The target was an SRPBCC family protein from the FCB group.

Target sequence: MELSVSVEINKPREEVWKAIVDFENCSNYIESITDLQVLEKPADTLIGFKWKETRVLFGKEATETMWITDYVENEYYQTRAESHGSIYKSWLSIEQVGDKSQLTMSFEGQAQSFFAKVFSVLMGSMMKGSMKKALLKDLNDIKGYLESK

Starting minibinder sequence: MTVKDKLRIAVKALAKRYAEKEEGRFDPEKFIQAKRAVESVLDELARESDDPEVKENVAFMKRVLRALQ

Predicted starting complex, target first:
Amino acid sequence: MELSVSVEINKPREEVWKAIVDFENCSNYIESITDLQVLEKPADTLIGFKWKETRVLFGKEATETMWITDYVENEYYQTRAESHGSIYKSWLSIEQVGDKSQLTMSFEGQAQSFFAKVFSVLMGSMMKGSMKKALLKDLNDIKGYLESK
Amino acid sequence: MTVKDKLRIAVKALAKRYAEKEEGRFDPEKFIQAKRAVESVLDELARESDDPEVKENVAFMKRVLRALQ
Repeated sequence: MELSVSVEINKPREEVWKAIVDFENCSNYIESITDLQVLEKPADTLIGFKWKETRVLFGKEATETMWITDYVENEYYQTRAESHGSIYKSWLSIEQVGDKSQLTMSFEGQAQSFFAKVFSVLMGSMMKGSMKKALLKDLNDIKGYLESK
Repeated sequence: MTVKDKLRIAVKALAKRYAEKEEGRFDPEKFIQAKRAVESVLDELARESDDPEVKENVAFMKRVLRALQ
């Protein structure tokens, strides 16, 4: 399953970057994140930065462990999570467009088990639109935060 | 036919009823029946297994089904 959503932000990409790597502050303005707990914070790199993130999914609080696997400052970071027999990768990417930034969330899930493959059928045919809306809401929360500064 | 095969078939049938909803041909009775069919096969799968991981996955899938509209 693959998804991508974007928003345009009236800020330079360096300001957008500072906001999206400030993980401890994200739960203050991203409404869907009900709790965020840092587990690992390497001293000189984002690689291996790890956190637990709680959201309401399917009517119940769900907590996922996520960590940074790759990044280029001011351009993107890649996140990995593992849940219910699937590997999830996401990218939060910034592109400078004139005086503005385009912030793109890209999401990719790879089913590893029988249950995950069955689940991917449900997600791929029935839940994709709802998931895009949820991701876009997160991006609009980031946009609102940055543009209100 | 294995329980896993039954699950694949039931989920595909549910996906068909959902596609009918997106196309403006929604029949809520058939959609509910398709959801119940998936739940029934999930329950059968859980009953056949002593593996806690299988039971946890069944419980998760049932929550996903309840959220599906």

Nothing here was measured; every structure and outcome is a computed prediction.

## Variant 1: Y18R

Binder Y18, in helix 1, lay against target S125 and M126 and hydrogen-bonded to the M126 backbone. The prediction placed Y18R about level with the parent sequence (the best design so far, here the starting one). Arginine kept the M126 contact but lost S125 and the hydrogen bond, suggesting that neither loss mattered much. The mutation was not kept.

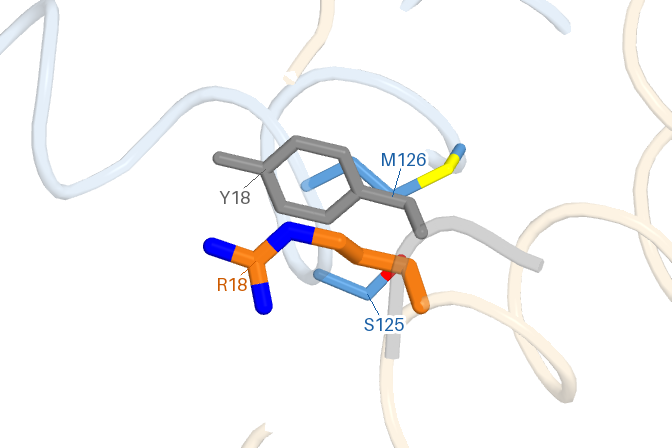
Y18R beside target S125 and M126, with the old side chain in gray, the new one in orange and target residues in blue. These views use one predicted model apiece and draw its polar contacts as dashes; some don't hold up in repeat predictions, and the text doesn't count them.

## Variant 2: Y18P

Proline replaced the same tyrosine, next to target S125 and M126. The predicted outcome was a binder on par with the parent sequence. P18 still touched M126, as tyrosine and arginine had, so a little nonpolar contact may have been all this position needed. Y18 stayed.

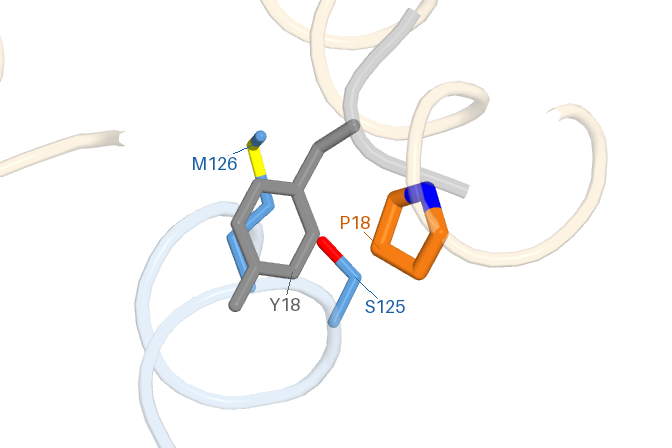
Y18P with target S125 and M126.

## Variant 3: L7H, V11K, F60V

In binder helix 1, L7 touched target F114 and V118, and V11 touched V118, V121 and L122. In helix 3, F60 met target F58, H84 and F119. The triple mutant was expected to bind far less avidly than the parent sequence and was dropped. It could not be placed reliably on the target. Polar groups facing a hydrophobic surface and the loss of an aromatic ring were both plausible causes.

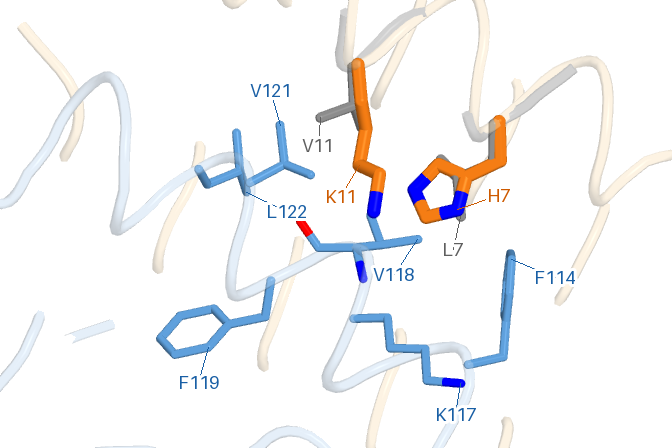
V11K and L7H, overlaid on the parent pose, near target F114, V118, V121 and L122.

## Variant 4: A67L

Binder A67, at the end of helix 3, rested against target F58. A67L made a looser predicted binder than the parent sequence and was rejected. The new contacts were uncertain, but leucine may have been too bulky for a space that suited a methyl group.

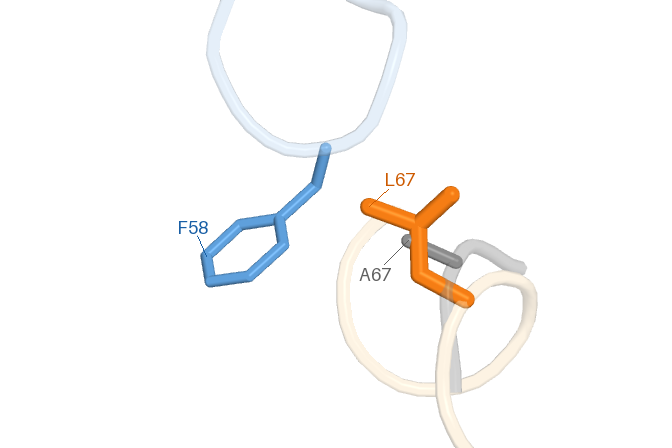
A67L next to target F58.

## Variant 5: N57E

Binder N57, in helix 3, touched target F115. Computed binding for N57E came out roughly level with the parent sequence. Glutamate kept F115 and reached target H84, both touching it and forming a hydrogen bond, while binder M61 gained target F115 and lost L122. The cost of stripping water from a carboxylate may have offset the new bond. N57 was retained.

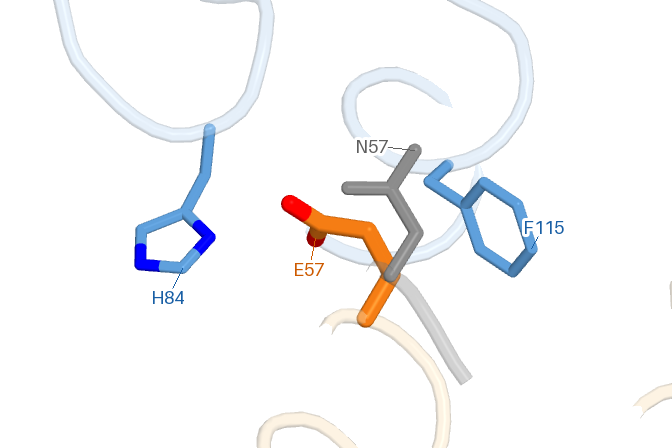
N57E with target H84 and F115.

## Variant 6: F60K, R63Y, L68I

Binder F60 contacted target F58, H84 and F119, and R63, also in helix 3, lay against the like-charged target K60. Binder L68, in the terminal loop, touched target M126 and M127. The modelled outcome was a looser binder than the parent sequence, and the set was discarded. No dependable pose emerged. A charge among the target's aromatic rings might have outweighed any relief of repulsion at position 63, though this variant could not separate the effects.

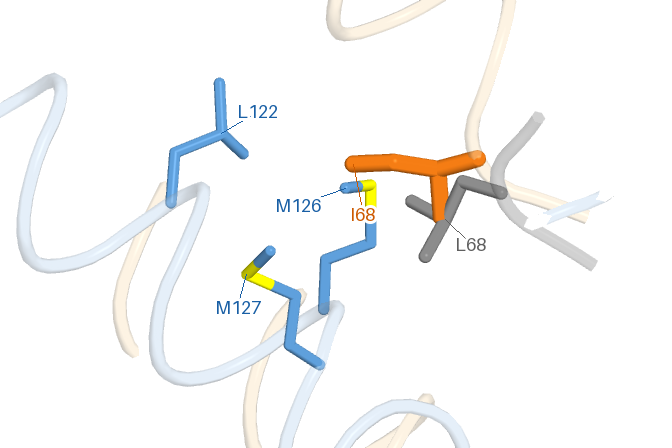
L68I with target L122, M126 and M127.

## Variant 7: L14V, V58K, F60L

Binder L14, in helix 1, touched target M126. In helix 3, V58 touched target F115, and F60 sat among target F58, H84 and F119. This mutant was predicted to bind less avidly than the parent sequence and was not kept. Its binding geometry was unresolved. Two hydrophobic side chains had shrunk and another had become charged, any of which could have reduced nonpolar contact.

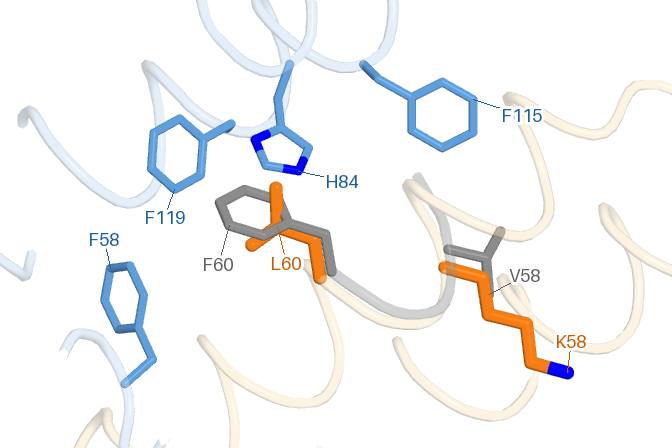
F60L and V58K, overlaid on the parent pose, with target F58, H84, F115 and F119.

## Variant 8: V58L, V64W, A67M

Along binder helix 3, V58 met target F115, V64 met target F58 and F119, and A67 met target F58. Together the mutations loosened predicted binding relative to the parent sequence, and none was adopted. The model gave no trustworthy contacts. All three side chains had grown while staying hydrophobic, so crowding was a reasonable guess, as with A67L.

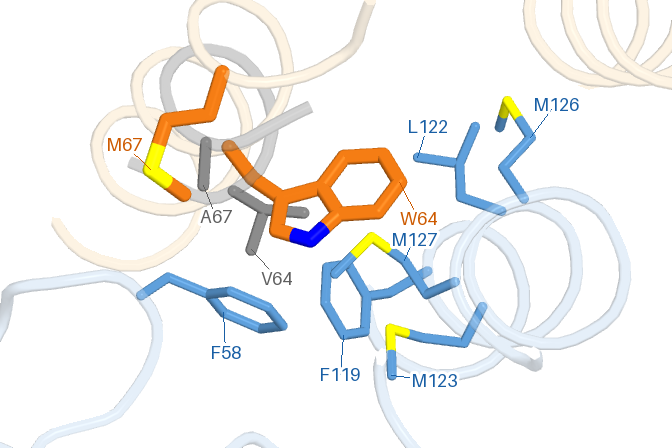
V64W and A67M near target F58, F119, L122, M123, M126 and M127.

## Variant 9: V54M, F60N, V64W

Also in helix 3, binder V54 touched target F115, while F60 and V64 shared target F58 and F119, with F60 reaching H84 too. The prediction put this variant far below the parent sequence, and it was dropped. Its placement was uncertain. A small amide in place of the ring and a bulky indole one turn away may each have spoiled the fit, and the part played by V54M was unknown.

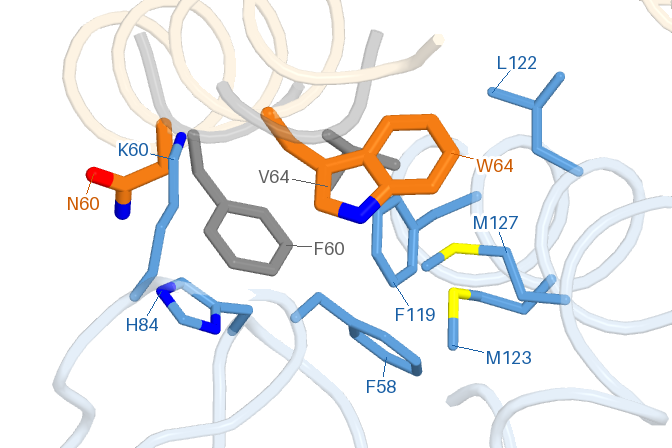
V64W and F60N with target residues including F58, H84, F119 and L122.

## Variant 10: F60K

Lysine alone replaced binder F60, whose ring lay against target F58, H84 and F119. The predicted result was a far looser binder than the parent sequence, so F60 stayed. There was no reliable pose to inspect, but losing the ring and partly burying a charge were likely costs. Variant 6 had carried F60K with a smaller penalty, hinting that R63Y, L68I or both had compensated.

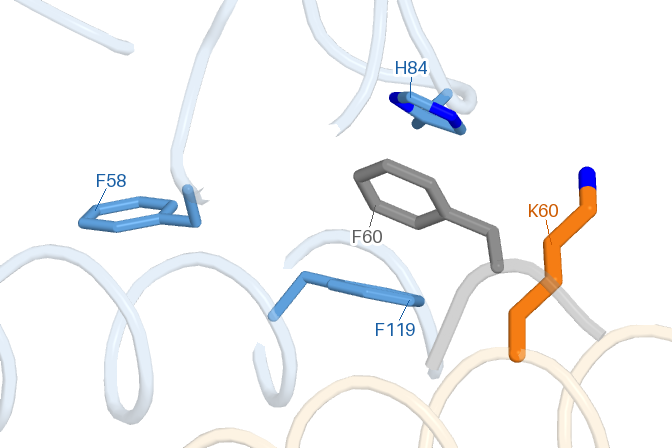
Binder F60K among target F58, H84 and F119.

## Variant 11: K4L

Binder K4, near the start of helix 1, leaned on target F114. The K4L mutant was expected to bind less avidly than the parent sequence and was rejected. No firm contacts were available to explain this. A long, flexible chain with its charged tip in water may have suited this edge of the interface better than branched leucine.

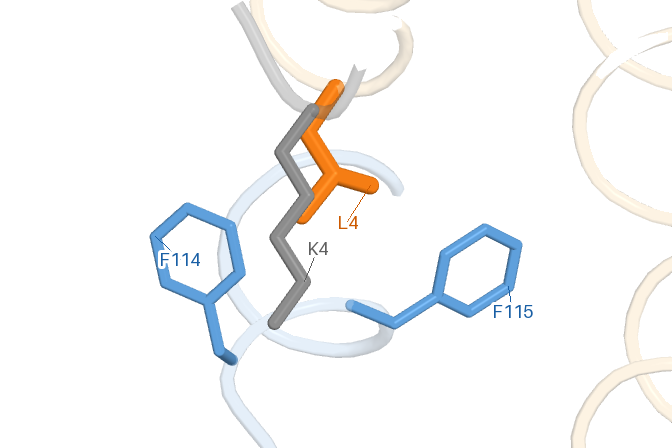
K4L near target F114 and F115.

## Variant 12: L7P, F60Y, A67G

Binder L7 touched target F114 and V118, F60 touched target F58, H84 and F119, and A67 also met target F58. The combination made a much looser predicted binder than the parent sequence and was discarded. The complex could not be modelled with confidence. Proline and glycine both tend to destabilize helices, so the binder's fold may have suffered along with its contacts, although no single mutation could be blamed.

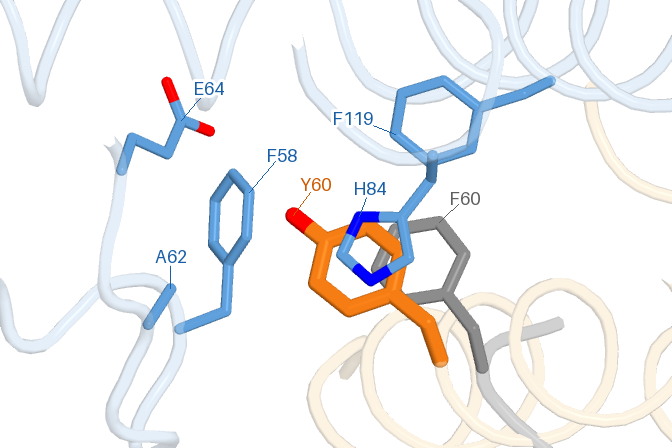
F60Y with target F58, A62, E64, H84 and F119.

## Variant 13: N57L

Leucine replaced binder N57, a neighbor of target F115. Predicted binding for N57L fell below that of the parent sequence, and asparagine stayed. The pose was too uncertain to show why. Since glutamate had been tolerated, this position perhaps preferred a polar group or could not accommodate leucine's shape.

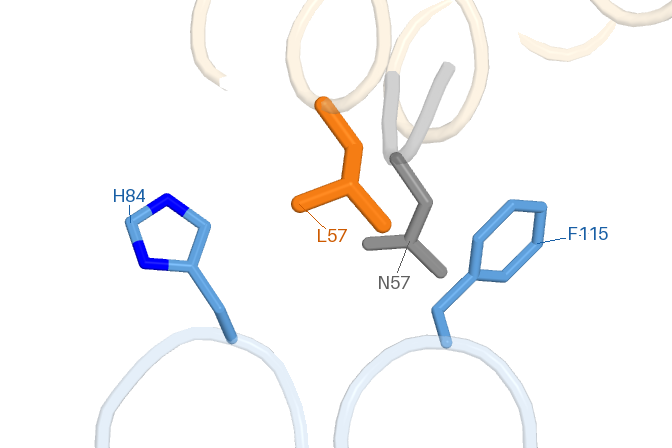
N57L beside target H84 and F115.

## Variant 14: F60L

F60L put an aliphatic side chain where the binder's ring had met target F58, H84 and F119. The computed outcome was a looser binder than the parent sequence, and the mutation was not kept. Its contacts were unresolved, but hydrophobicity alone seemed insufficient, perhaps because leucine lacks the reach and flat face of phenylalanine.

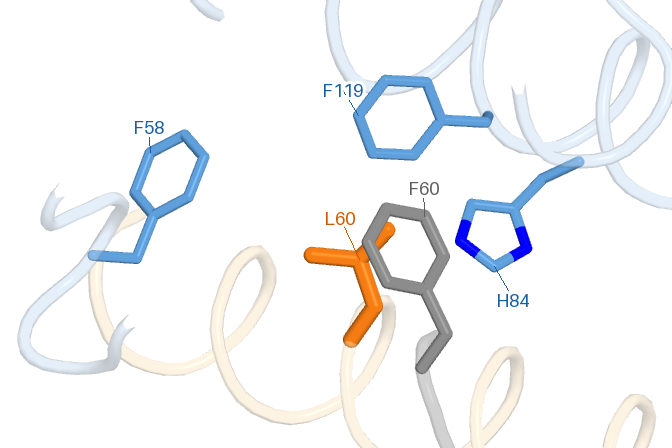
F60L with target F58, H84 and F119.

## Variant 15: F60T

Threonine took the place of binder F60 against the same target F58, H84 and F119. The F60T mutant was predicted to bind less avidly than the parent sequence and was set aside. It yielded no dependable geometry. A short, partly polar side chain probably left the target's rings poorly covered.

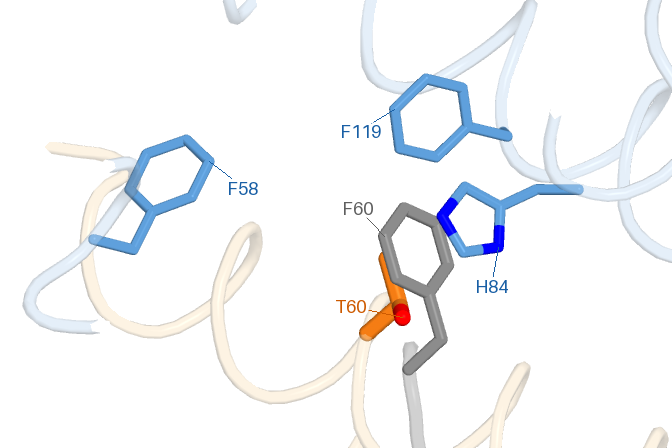
F60T near target F58, H84 and F119.

## Variant 16: F60Y

F60Y added only a hydroxyl to the binder ring that touched target F58, H84 and F119. It made the binder looser than the parent sequence in the prediction, and phenylalanine was again retained. Without a reliable pose the cause remained a guess: the hydroxyl may have lacked room or a hydrogen-bond partner. The penalty was smaller than in variant 12, suggesting that L7P, A67G or both had done additional harm there.

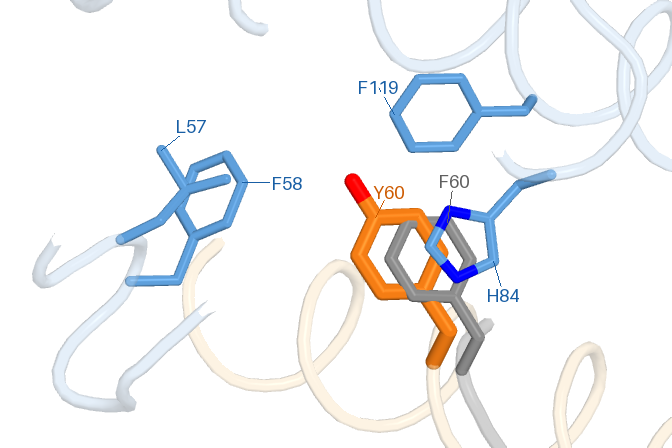
F60Y with target L57, F58, H84 and F119.

## Variant 17: M61L

Binder M61, in the middle of helix 3, contacted target V118, F119 and L122. The prediction placed M61L above the parent sequence, and it became the new parent. Leucine kept V118 and F119 but gave up L122, which binder V64 picked up. Binder V11 lost target V118 and L122, and binder V58 lost target F115, so the contacts alone did not explain the gain. Leucine, being less flexible than methionine, may have cost less to fix in place.

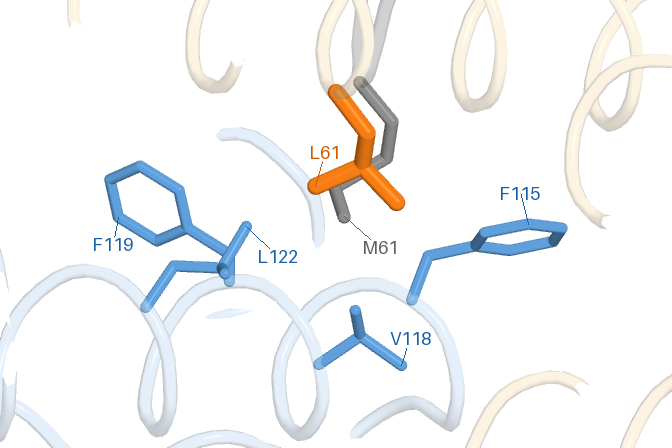
M61L among target F115, V118, F119 and L122.

## Variant 18: K4R, R8K, A15Q

In binder helix 1, K4 and R8 both lay against target F114, while A15 only grazed target S125 and M126. The predicted outcome was a tighter binder than the parent sequence, and all three mutations were carried forward with M61L. R4 and K8 still touched F114, while Q15 reached target V121 and hydrogen-bonded to S125. Glutamine's longer reach offered a plausible explanation, but it was never tested apart from the two charge-preserving swaps.

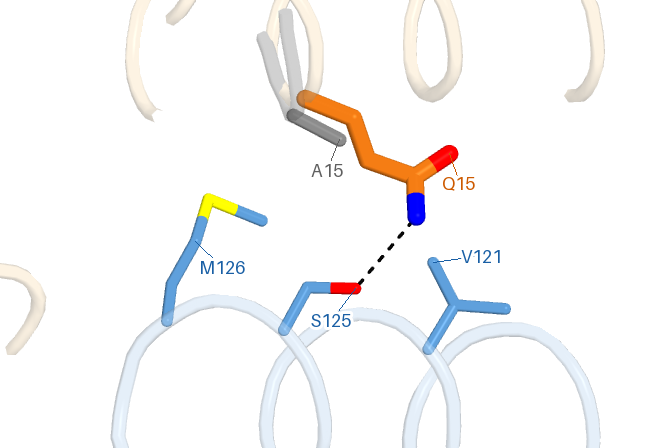
A15Q with target V121, S125 and M126.

## Variant 19: L68I

Binder L68, in the loop after helix 3, touched target M126 and M127. L68I made a far tighter predicted binder than the parent sequence and was kept. Isoleucine held both methionines and added target L122. Elsewhere, binder Q15 settled against target S125, while binder V11, Y18 and L45 lost target V121, S125 and F115, respectively. Branching closer to the backbone may have fitted this hydrophobic patch better, although the contacts hardly accounted for so large a gain. In variant 6, F60K had probably masked any benefit, though the parent also differed.

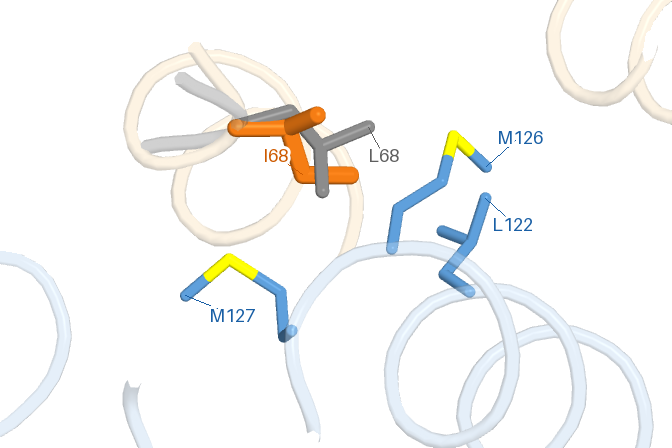
L68I beside target L122, M126 and M127.

## The best design and what the target favored

The best design combined K4R, R8K, A15Q, M61L and L68I. It had a confidently modelled interface and was predicted to bind far better than the starting design.

Final sequence: MTVRDKLKIAVKALQKRYAEKEEGRFDPEKFIQAKRAVESVLDELARESDDPEVKENVAFLKRVLRAIQ

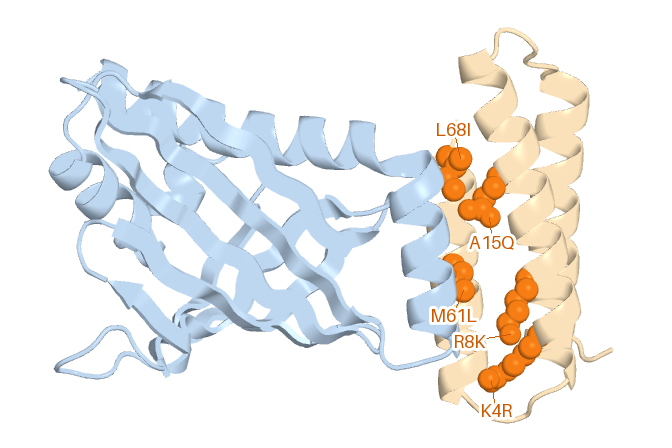
The whole final complex, with the target in pale blue, the binder in pale orange and side chains that differ from the start as orange spheres.

The predictions favored a closely fitted hydrophobic face covering the target's helical stretch from F114 to M127 and its loop residues F58 and H84. Binder position 60 showed the clearest preference: phenylalanine, set against target F58, H84 and F119, outranked leucine, threonine, tyrosine and especially lysine. Leucine was preferred to methionine at 61, where it finally touched target F115, V118 and F119, and isoleucine was strongly preferred to leucine at 68. Binder L7, V11, L14, V54 and V64 completed the nonpolar face, though they were mutated only in combinations. Alanine suited position 67 better than leucine did.

Around that face, the predictions favored polar side chains. The best design had long, basic residues at binder positions 4 and 8 against target F114, and glutamine at 15 bonded to target S125. Position 57 accepted asparagine or glutamate, and position 18 tolerated very different residues. Binder R63 remained close to the like-charged target K60, a pairing never tested on its own.

The predictions argued against replacing binder F60, enlarging A67, or putting leucine at positions 4 and 57. Less directly, the combined variants cautioned against charges within the hydrophobic face, tryptophan at 64, and helix-weakening residues at 7 and 67. Overall, they favored small changes of shape among the hydrophobic side chains over added bulk.